Student: The target is the transcription regulator PadR N-terminal domain-containing protein from the Terrabacteria group.

Target sequence: MDSQLKRGLVEYCVLANLAEGDSYGYEIVKSISKLMPITESTLYPILKRLEQQQKVKTYSKEHNGRLRKYYRITGEGRNSIADFLVSWGEVEKIHQYIKGSVENG

Starting minibinder: DDDPAYNSFAERLVKFLKDFRAELAAIMDRIEASGGSKDMLAYQIALKGYRFLEKLFSAMDKMGAQ

Predicted complex (target, then binder):
């Protein structure tokens, strides 16, 4: 199994989650876990890599009486999702066309 | 192969995409082997799908490698 491809897919899912609103680590894990089981130990390296790539940025905000690290998607992060979704849409169209009873020899 | 970093959703989806790419290549190969033209609609649809799958894999590979 290609671990690099799977990691990239999960990273796109994290970006998509943040595109709906700024969030913090535990909240992101909770949201993503509805689609796929993921742990904080898996998530935080992803968030660090996305920050290093300038696809997310961080800020501090009070939550529960103490400062928490929040993540916000950047314009670069949004551009990455847009390009990915265009390609995904084309693949999905072709899959549905072929599945819809195309005869092939 | 039950590495938590490769949860079952991501594993299944990547496998599906890889299998689909192989299926599209096989369609093109069968058309060529039977003497078929690359201008056939079935060939062109398979080629388009193959190329966009390559773009998806490239994007996922770059994202996961960085």
């Amino acid at each position: 199994m290609d671990s690099q491809l799977k990691r990239g897919l999960v990273e796109y899912c994290v970006l998509a989650n943040l595109a709906e609103g700024d969030s913090y680590g535990y909240e992101i894990v909770k949201s993503i876990s509805k689609l796929m089981p993921i742990t904080e130990s898996t998530l935080y390296p992803i968030l660090k890599r996305l920050e290093q790539q300038q696809k997310v940025k961080t800020y501090s905000k009070e939550h529960n009486g103490r400062l928490r690290k929040y993540y916000r998607i950047t314009g670069e992060g949004r551009n990455s999702i847009a390009d990915f979704l265009v390609s995904w849409g084309e693949v999905e169209k072709i899959h549905q066309y072929i599945k819809g009873s195309v005869e092939n020899g | 192969d039950d590495d938590p970093a490769y949860n079952s959703f991501a594993e299944r989806l990547v496998k599906f995409l890889k299998d689909f790419r192989a299926e599209l290549a096989a369609i093109m190969d069968r058309i060529e082997a039977s003497g078929g033209s690359k201008d056939m609609l079935a060939y062109q649809i398979a080629l388009k799908g193959y190329r966009f799958l390559e773009k998806l894999f490239s994007a996922m590979d770059k994202m996961g490698a960085q």

All structures and changes in binding here are predicted, not measured.

Binder F20, in helix 1, rests against target V91, I94, H95 and I98. Does the F20->L variant outperform the starting baseline?

Tutor: No, it is predicted to underperform, and the baseline stays. The variant has no reliable placement on the target. Leucine is probably too small to cover the largely nonpolar patch that the ring spans.

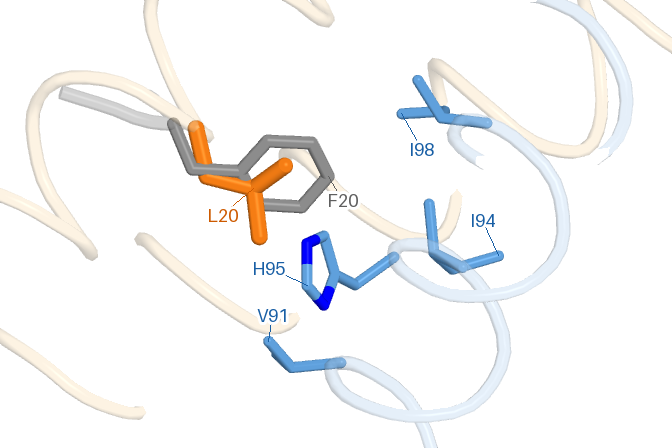
F20->L beside target V91, I94, H95 and I98, with the old side chain gray, the new one orange and target residues blue. Throughout, dashed lines are the polar contacts of just the one model drawn; the description keeps to bonds found in a majority of the models.

Student: Binder E11, in helix 1, only grazes target K6. Does E11->W impair binding?

Tutor: Yes, predicted binding is severely impaired. The pose becomes uncertain, and so faint an original contact cannot explain the loss. Tryptophan may be too bulky for this edge of the interface.

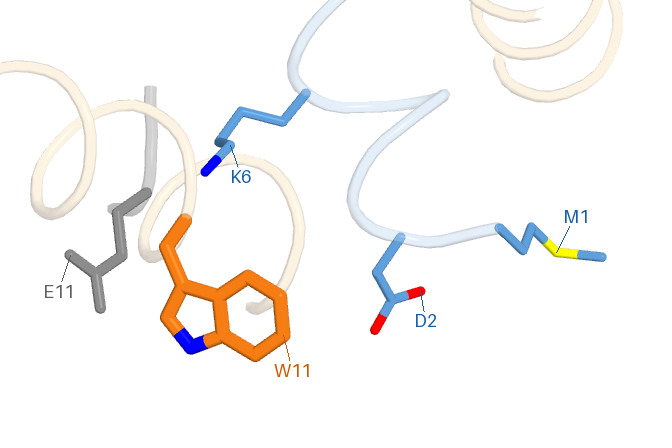
E11->W near target M1, D2 and K6.

Student: Binder A5, in the opening loop, brushes target T42. Is A5->L favourable or unfavourable?

Tutor: Unfavourable, by the prediction. No trustworthy arrangement of the complex emerges, so the contacts leave the cause open.

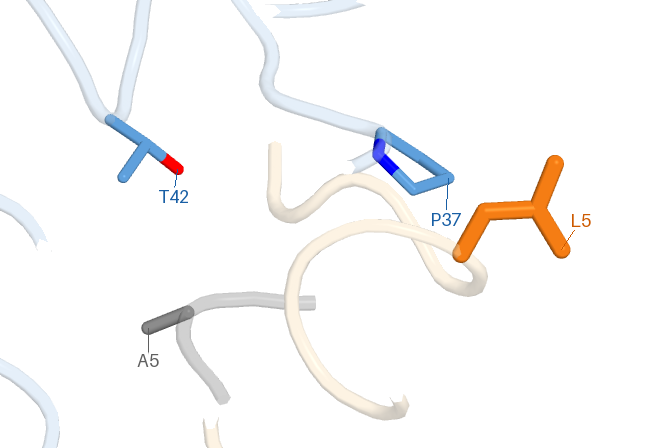
A5->L near target P37 and T42, with the variant laid onto the earlier design's pose.

Student: Binder F52, in helix 2, lies against target S87 and E90. Would dropping F52->L mean missing a better binder?

Tutor: Yes, it is predicted to bind better and becomes the baseline. L52 keeps both contacts and adds target V91. Elsewhere, binder E23 gains a salt bridge to target K99, while binder V14 leaves target K6. Leucine may fit against this target helix more easily than a rigid ring.

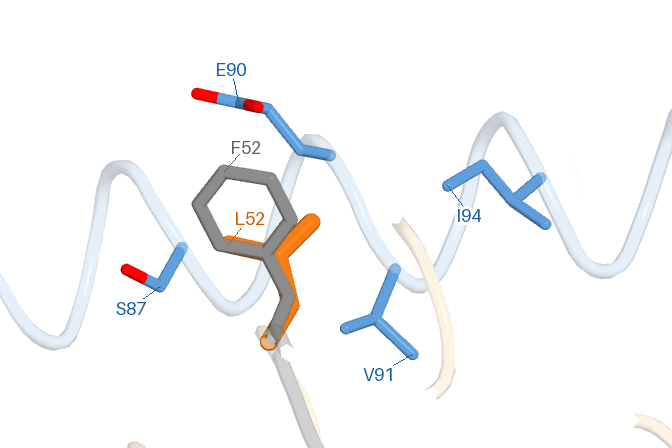
F52->L beside target S87, E90, V91 and I94.

Student: Binder L13, in helix 1, meets target L9 and W88. Can you tell me whether L13->Q improves affinity?

Tutor: Yes, computed affinity improves, so the change joins L52 in the baseline. Q13 retains target L9 but loses W88 in this model, and the bridge from binder E23 to target K99 disappears. These contacts do not explain the gain.

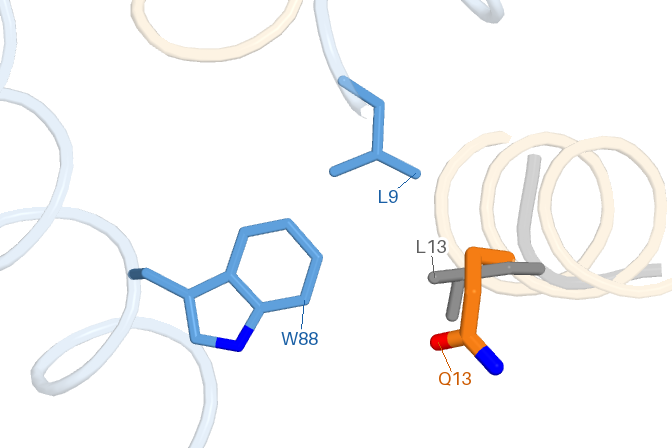
L13->Q beside target L9 and W88.

Student: Binder M63, late in helix 2, nestles among target G8, E11, Y12 and K55. Does M63->K outperform the baseline?

Tutor: No, it is predicted to underperform badly, with no dependable pose. Although target E11 offers an opposite charge, lysine probably pays heavily for shedding water where methionine fits, and target K55 may repel it.

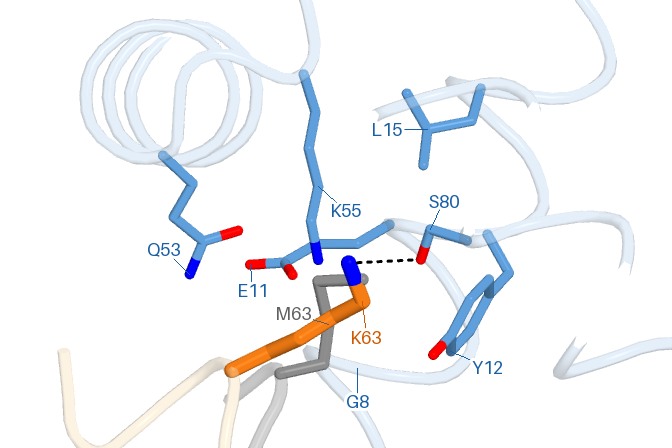
M63->K among target G8, E11, Y12, L15, Q53, K55 and S80.

Student: Back at binder E11, with its faint touch on target K6, does E11->G impair binding?

Tutor: No, modelled binding is left intact, and the baseline stays. Glycine still skims K6. Binder D3 gains a hydrogen bond to target T39, and binder Y6 loses target M36. The glutamate side chain seems to contribute little.

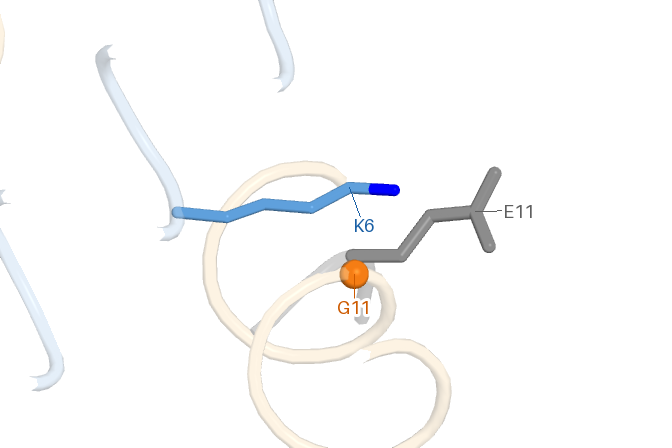
E11->G beside target K6.

Student: Binder I45, in helix 2, sits against target I94 and Y97. Is I45->W favourable or unfavourable?

Tutor: It is predicted to be unfavourable. Tryptophan touches the same residues, so its extra bulk brings no new partner. The compact isoleucine may simply match this surface better.

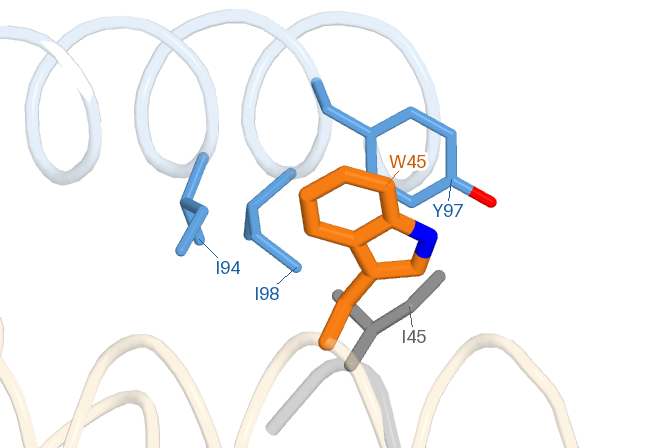
I45->W beside target I94, Y97 and I98.

Student: E11->D shortens the binder side chain that grazes target K6. Would I miss a better binder by leaving it out?

Tutor: No, it is expected to bind about the same and is not carried forward. D11 packs against K6 and forms a salt bridge with it, while binder Y6 loses target M36. A charge pair at the rim may earn little because water competes for both partners.

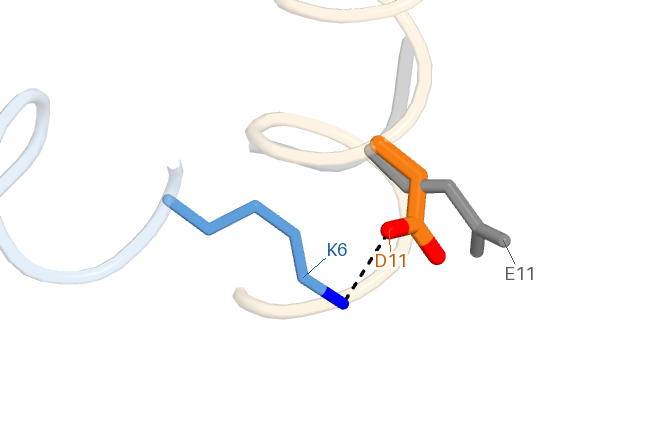
E11->D beside target K6.

Student: Binder A10, in helix 1, also lies against target K6. Does A10->Q improve affinity?

Tutor: No, predicted affinity drops. Q10 keeps K6 and reaches target V10, binder E11 gains packing and a salt bridge with K6, and binder Y6 shifts from target M36 to P37. Despite the added contacts, a longer polar side chain may be costly in a space suited to alanine.

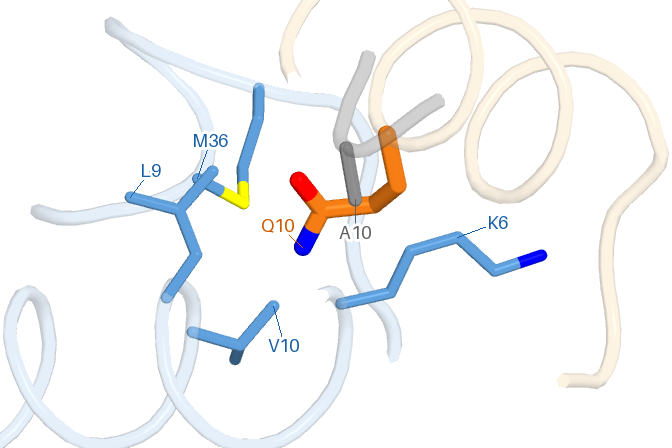
A10->Q among target K6, L9, V10 and M36.

Student: In the current baseline, binder A5 rests on target P37. Does A5->F outperform it?

Tutor: No, they perform alike in the prediction, so alanine stays. F5 lies against target R7, T42 and I46. Binder D3 gains a salt bridge to R7 and binder N7 meets target M36, while binder Y6 loses target V10 and M36. The loop seems to trade contacts evenly. Since leucine fares worse here, size alone is no guide.

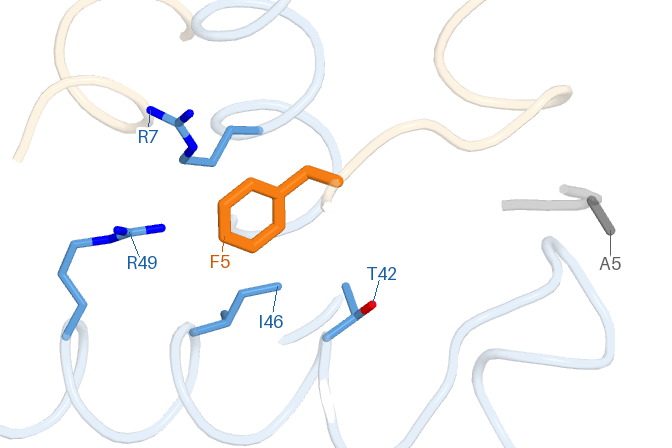
A5->F near target R7, T42, I46 and R49, with the old binder laid onto the new pose.

Student: Binder G64, near the end of helix 2, makes backbone hydrogen bonds to target R7 and R49. Does G64->H impair binding?

Tutor: No, computed binding holds level, and the baseline is unchanged. Histidine instead packs against target Q4 and R7 and hydrogen-bonds to target E11. Binder D3 gains packing and hydrogen bonds at target T39, but binder A5, Y6 and M60 lose target P37, M36 and Y12, respectively. Gains and losses plausibly cancel.

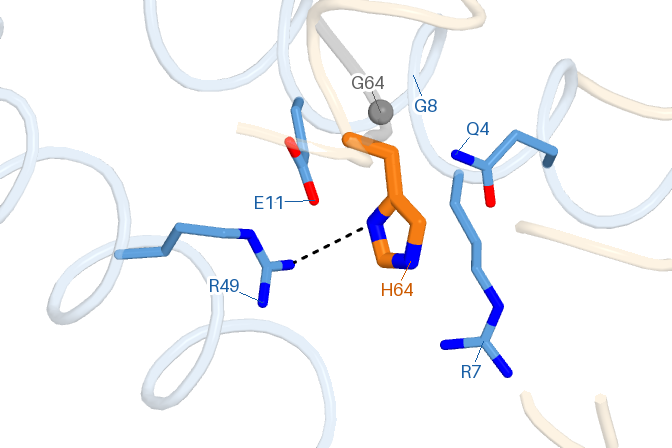
G64->H among target Q4, R7, G8, E11 and R49.

Student: Binder D61, in helix 2, hydrogen-bonds to target Q4 through both backbone and side chain. Is D61->E favourable or unfavourable?

Tutor: Neither; it looks neutral in the prediction, and aspartate stays. Glutamate loses those bonds and only brushes target M1, Q4 and L5, which suggests that the bonds add little overall.

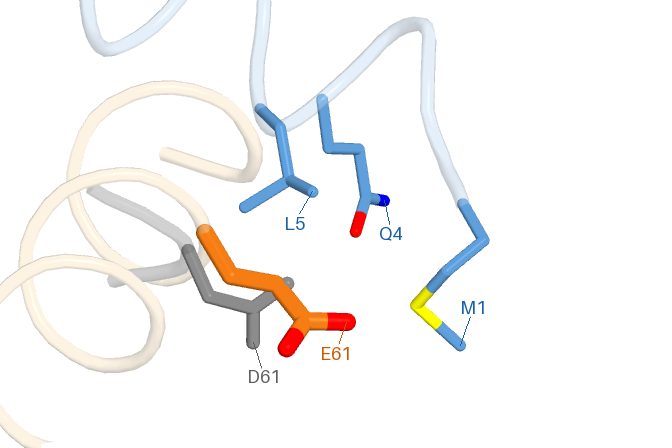
D61->E near target M1, Q4 and L5.

Student: Binder L53, in helix 2, contacts target V91. Would dropping L53->I mean missing a better binder?

Tutor: Yes, keep it; predicted binding improves, and this becomes the baseline. Isoleucine touches the same V91, so the contacts show no clear cause. Branching closer to the backbone may give a snugger fit.

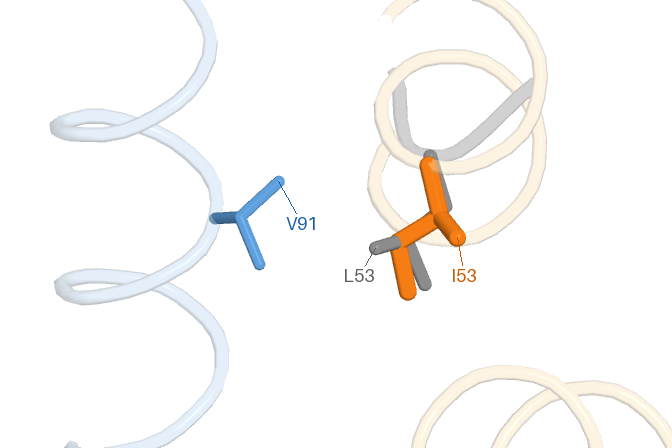
L53->I beside target V91.

Student: Binder D3, in the opening loop, now forms a salt bridge with target R7. Can you tell me whether D3->E improves affinity?

Tutor: No, modelled affinity falls. E3 gives up the bridge and rests on target T42, while binder Q66 gains a backbone hydrogen bond to target R49. The charge is unchanged, but the longer side chain probably positions it less well.

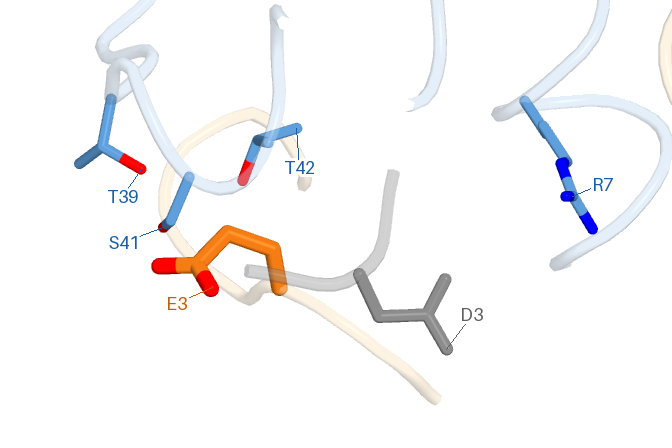
D3->E near target R7, T39, S41 and T42.

Student: Binder L56, in helix 2, sits among target F84, S87, W88 and V91. Does L56->K outperform the baseline?

Tutor: No, it is predicted to bind far worse, and it cannot be placed with confidence. Lysine would likely bury a charge in a mostly hydrophobic pocket, with no acidic partner among those residues.

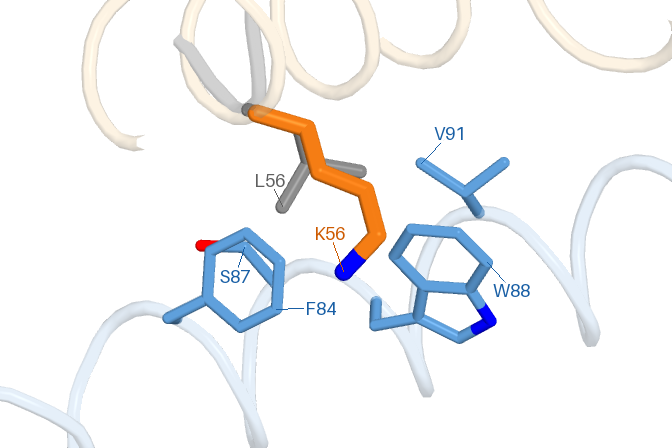
L56->K among target F84, S87, W88 and V91, with the variant laid onto the earlier design's pose.

Student: Binder F20 still covers target V91, I94, H95 and I98. Does F20->Q impair binding?

Tutor: Yes, predicted binding suffers greatly. Glutamine stays against H95 and hydrogen-bonds to it, but loses V91, I94 and I98. Together with the leucine variant, this suggests that the patch needs a side chain both large and nonpolar.

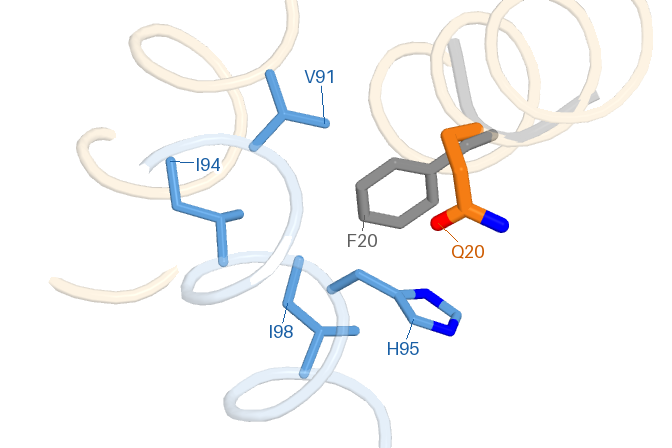
F20->Q beside target V91, I94, H95 and I98.

Student: Binder E23, in helix 1, just reaches target I98. Is E23->L favourable or unfavourable?

Tutor: Unfavourable, as modelled. Leucine finds no lasting contact with the target. Glutamate may offer useful attraction to target K99, but that bridge is absent from the baseline, so the explanation is tentative.

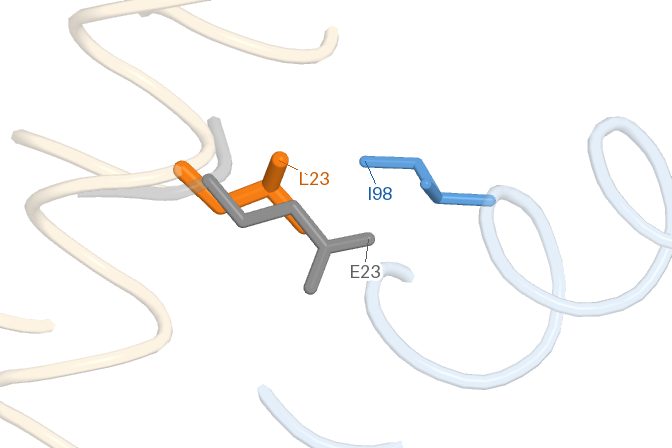
E23->L near target I98.

Student: Binder L17, in helix 1, leans on target W88. Would I miss a better binder by dropping L17->F?

Tutor: No, drop it; predicted binding declines. Phenylalanine keeps W88 and adds target V91, but the ring may crowd an area where binder F20, I53 and L56 already gather.

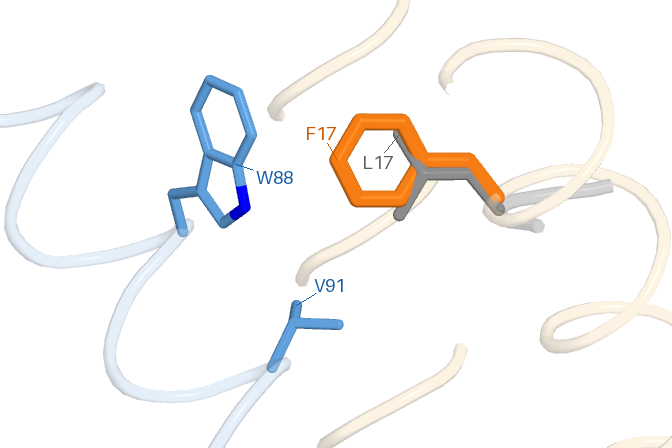
L17->F beside target W88 and V91.

Student: Which variant ranks best overall?

Tutor: The one combining F52->L, L13->Q and L53->I. It is predicted to bind far better than the start, and its interface is modelled with confidence.

Its sequence: DDDPAYNSFAERQVKFLKDFRAELAAIMDRIEASGGSKDMLAYQIALKGYRLIEKLFSAMDKMGAQ

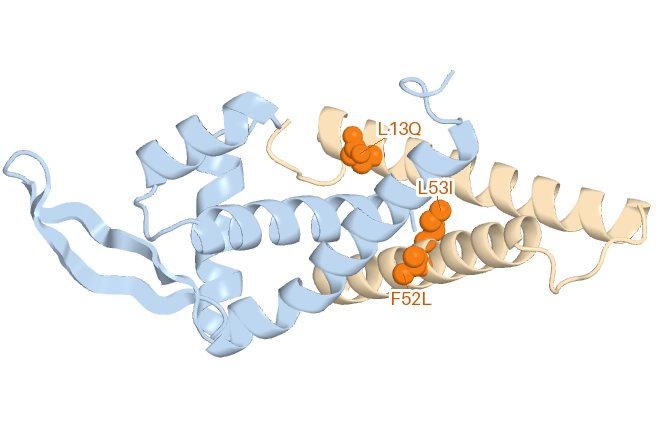
The whole final complex, with the target pale blue, the binder pale orange and the side chains that differ from the start as orange spheres.

Student: What does this target want from a binder?

Tutor: The predictions favour a closely fitted nonpolar core. Binder F20 supplies a large ring across target V91, I94, H95 and I98. Binder L56 fills the pocket by target F84 and W88, and binder M63 lies against target G8 and Y12. Glutamine at 20 or lysine at 56 or 63 brings a large predicted loss. Binder M60 also sits among target L5, L9, Y12 and F84, though no variant tests it.

Around that core, they favour moderately sized aliphatic side chains on the binder: leucine at 17 and 52, and isoleucine at 45 and 53. Aromatic rings do worse at 17, 45 and 52. Alanine beats glutamine at 10, yet glutamine beats leucine at 13, where it touches both target L9 and W88 in the final model.

At the rim, they favour keeping binder D3, paired with target R7, and binder E23. Positions 11, 61 and 64 tolerate some changes without gain, but tryptophan at 11 and leucine at 5 are best avoided. Throughout, fit appears to matter more to predicted binding than extra bulk or extra contacts.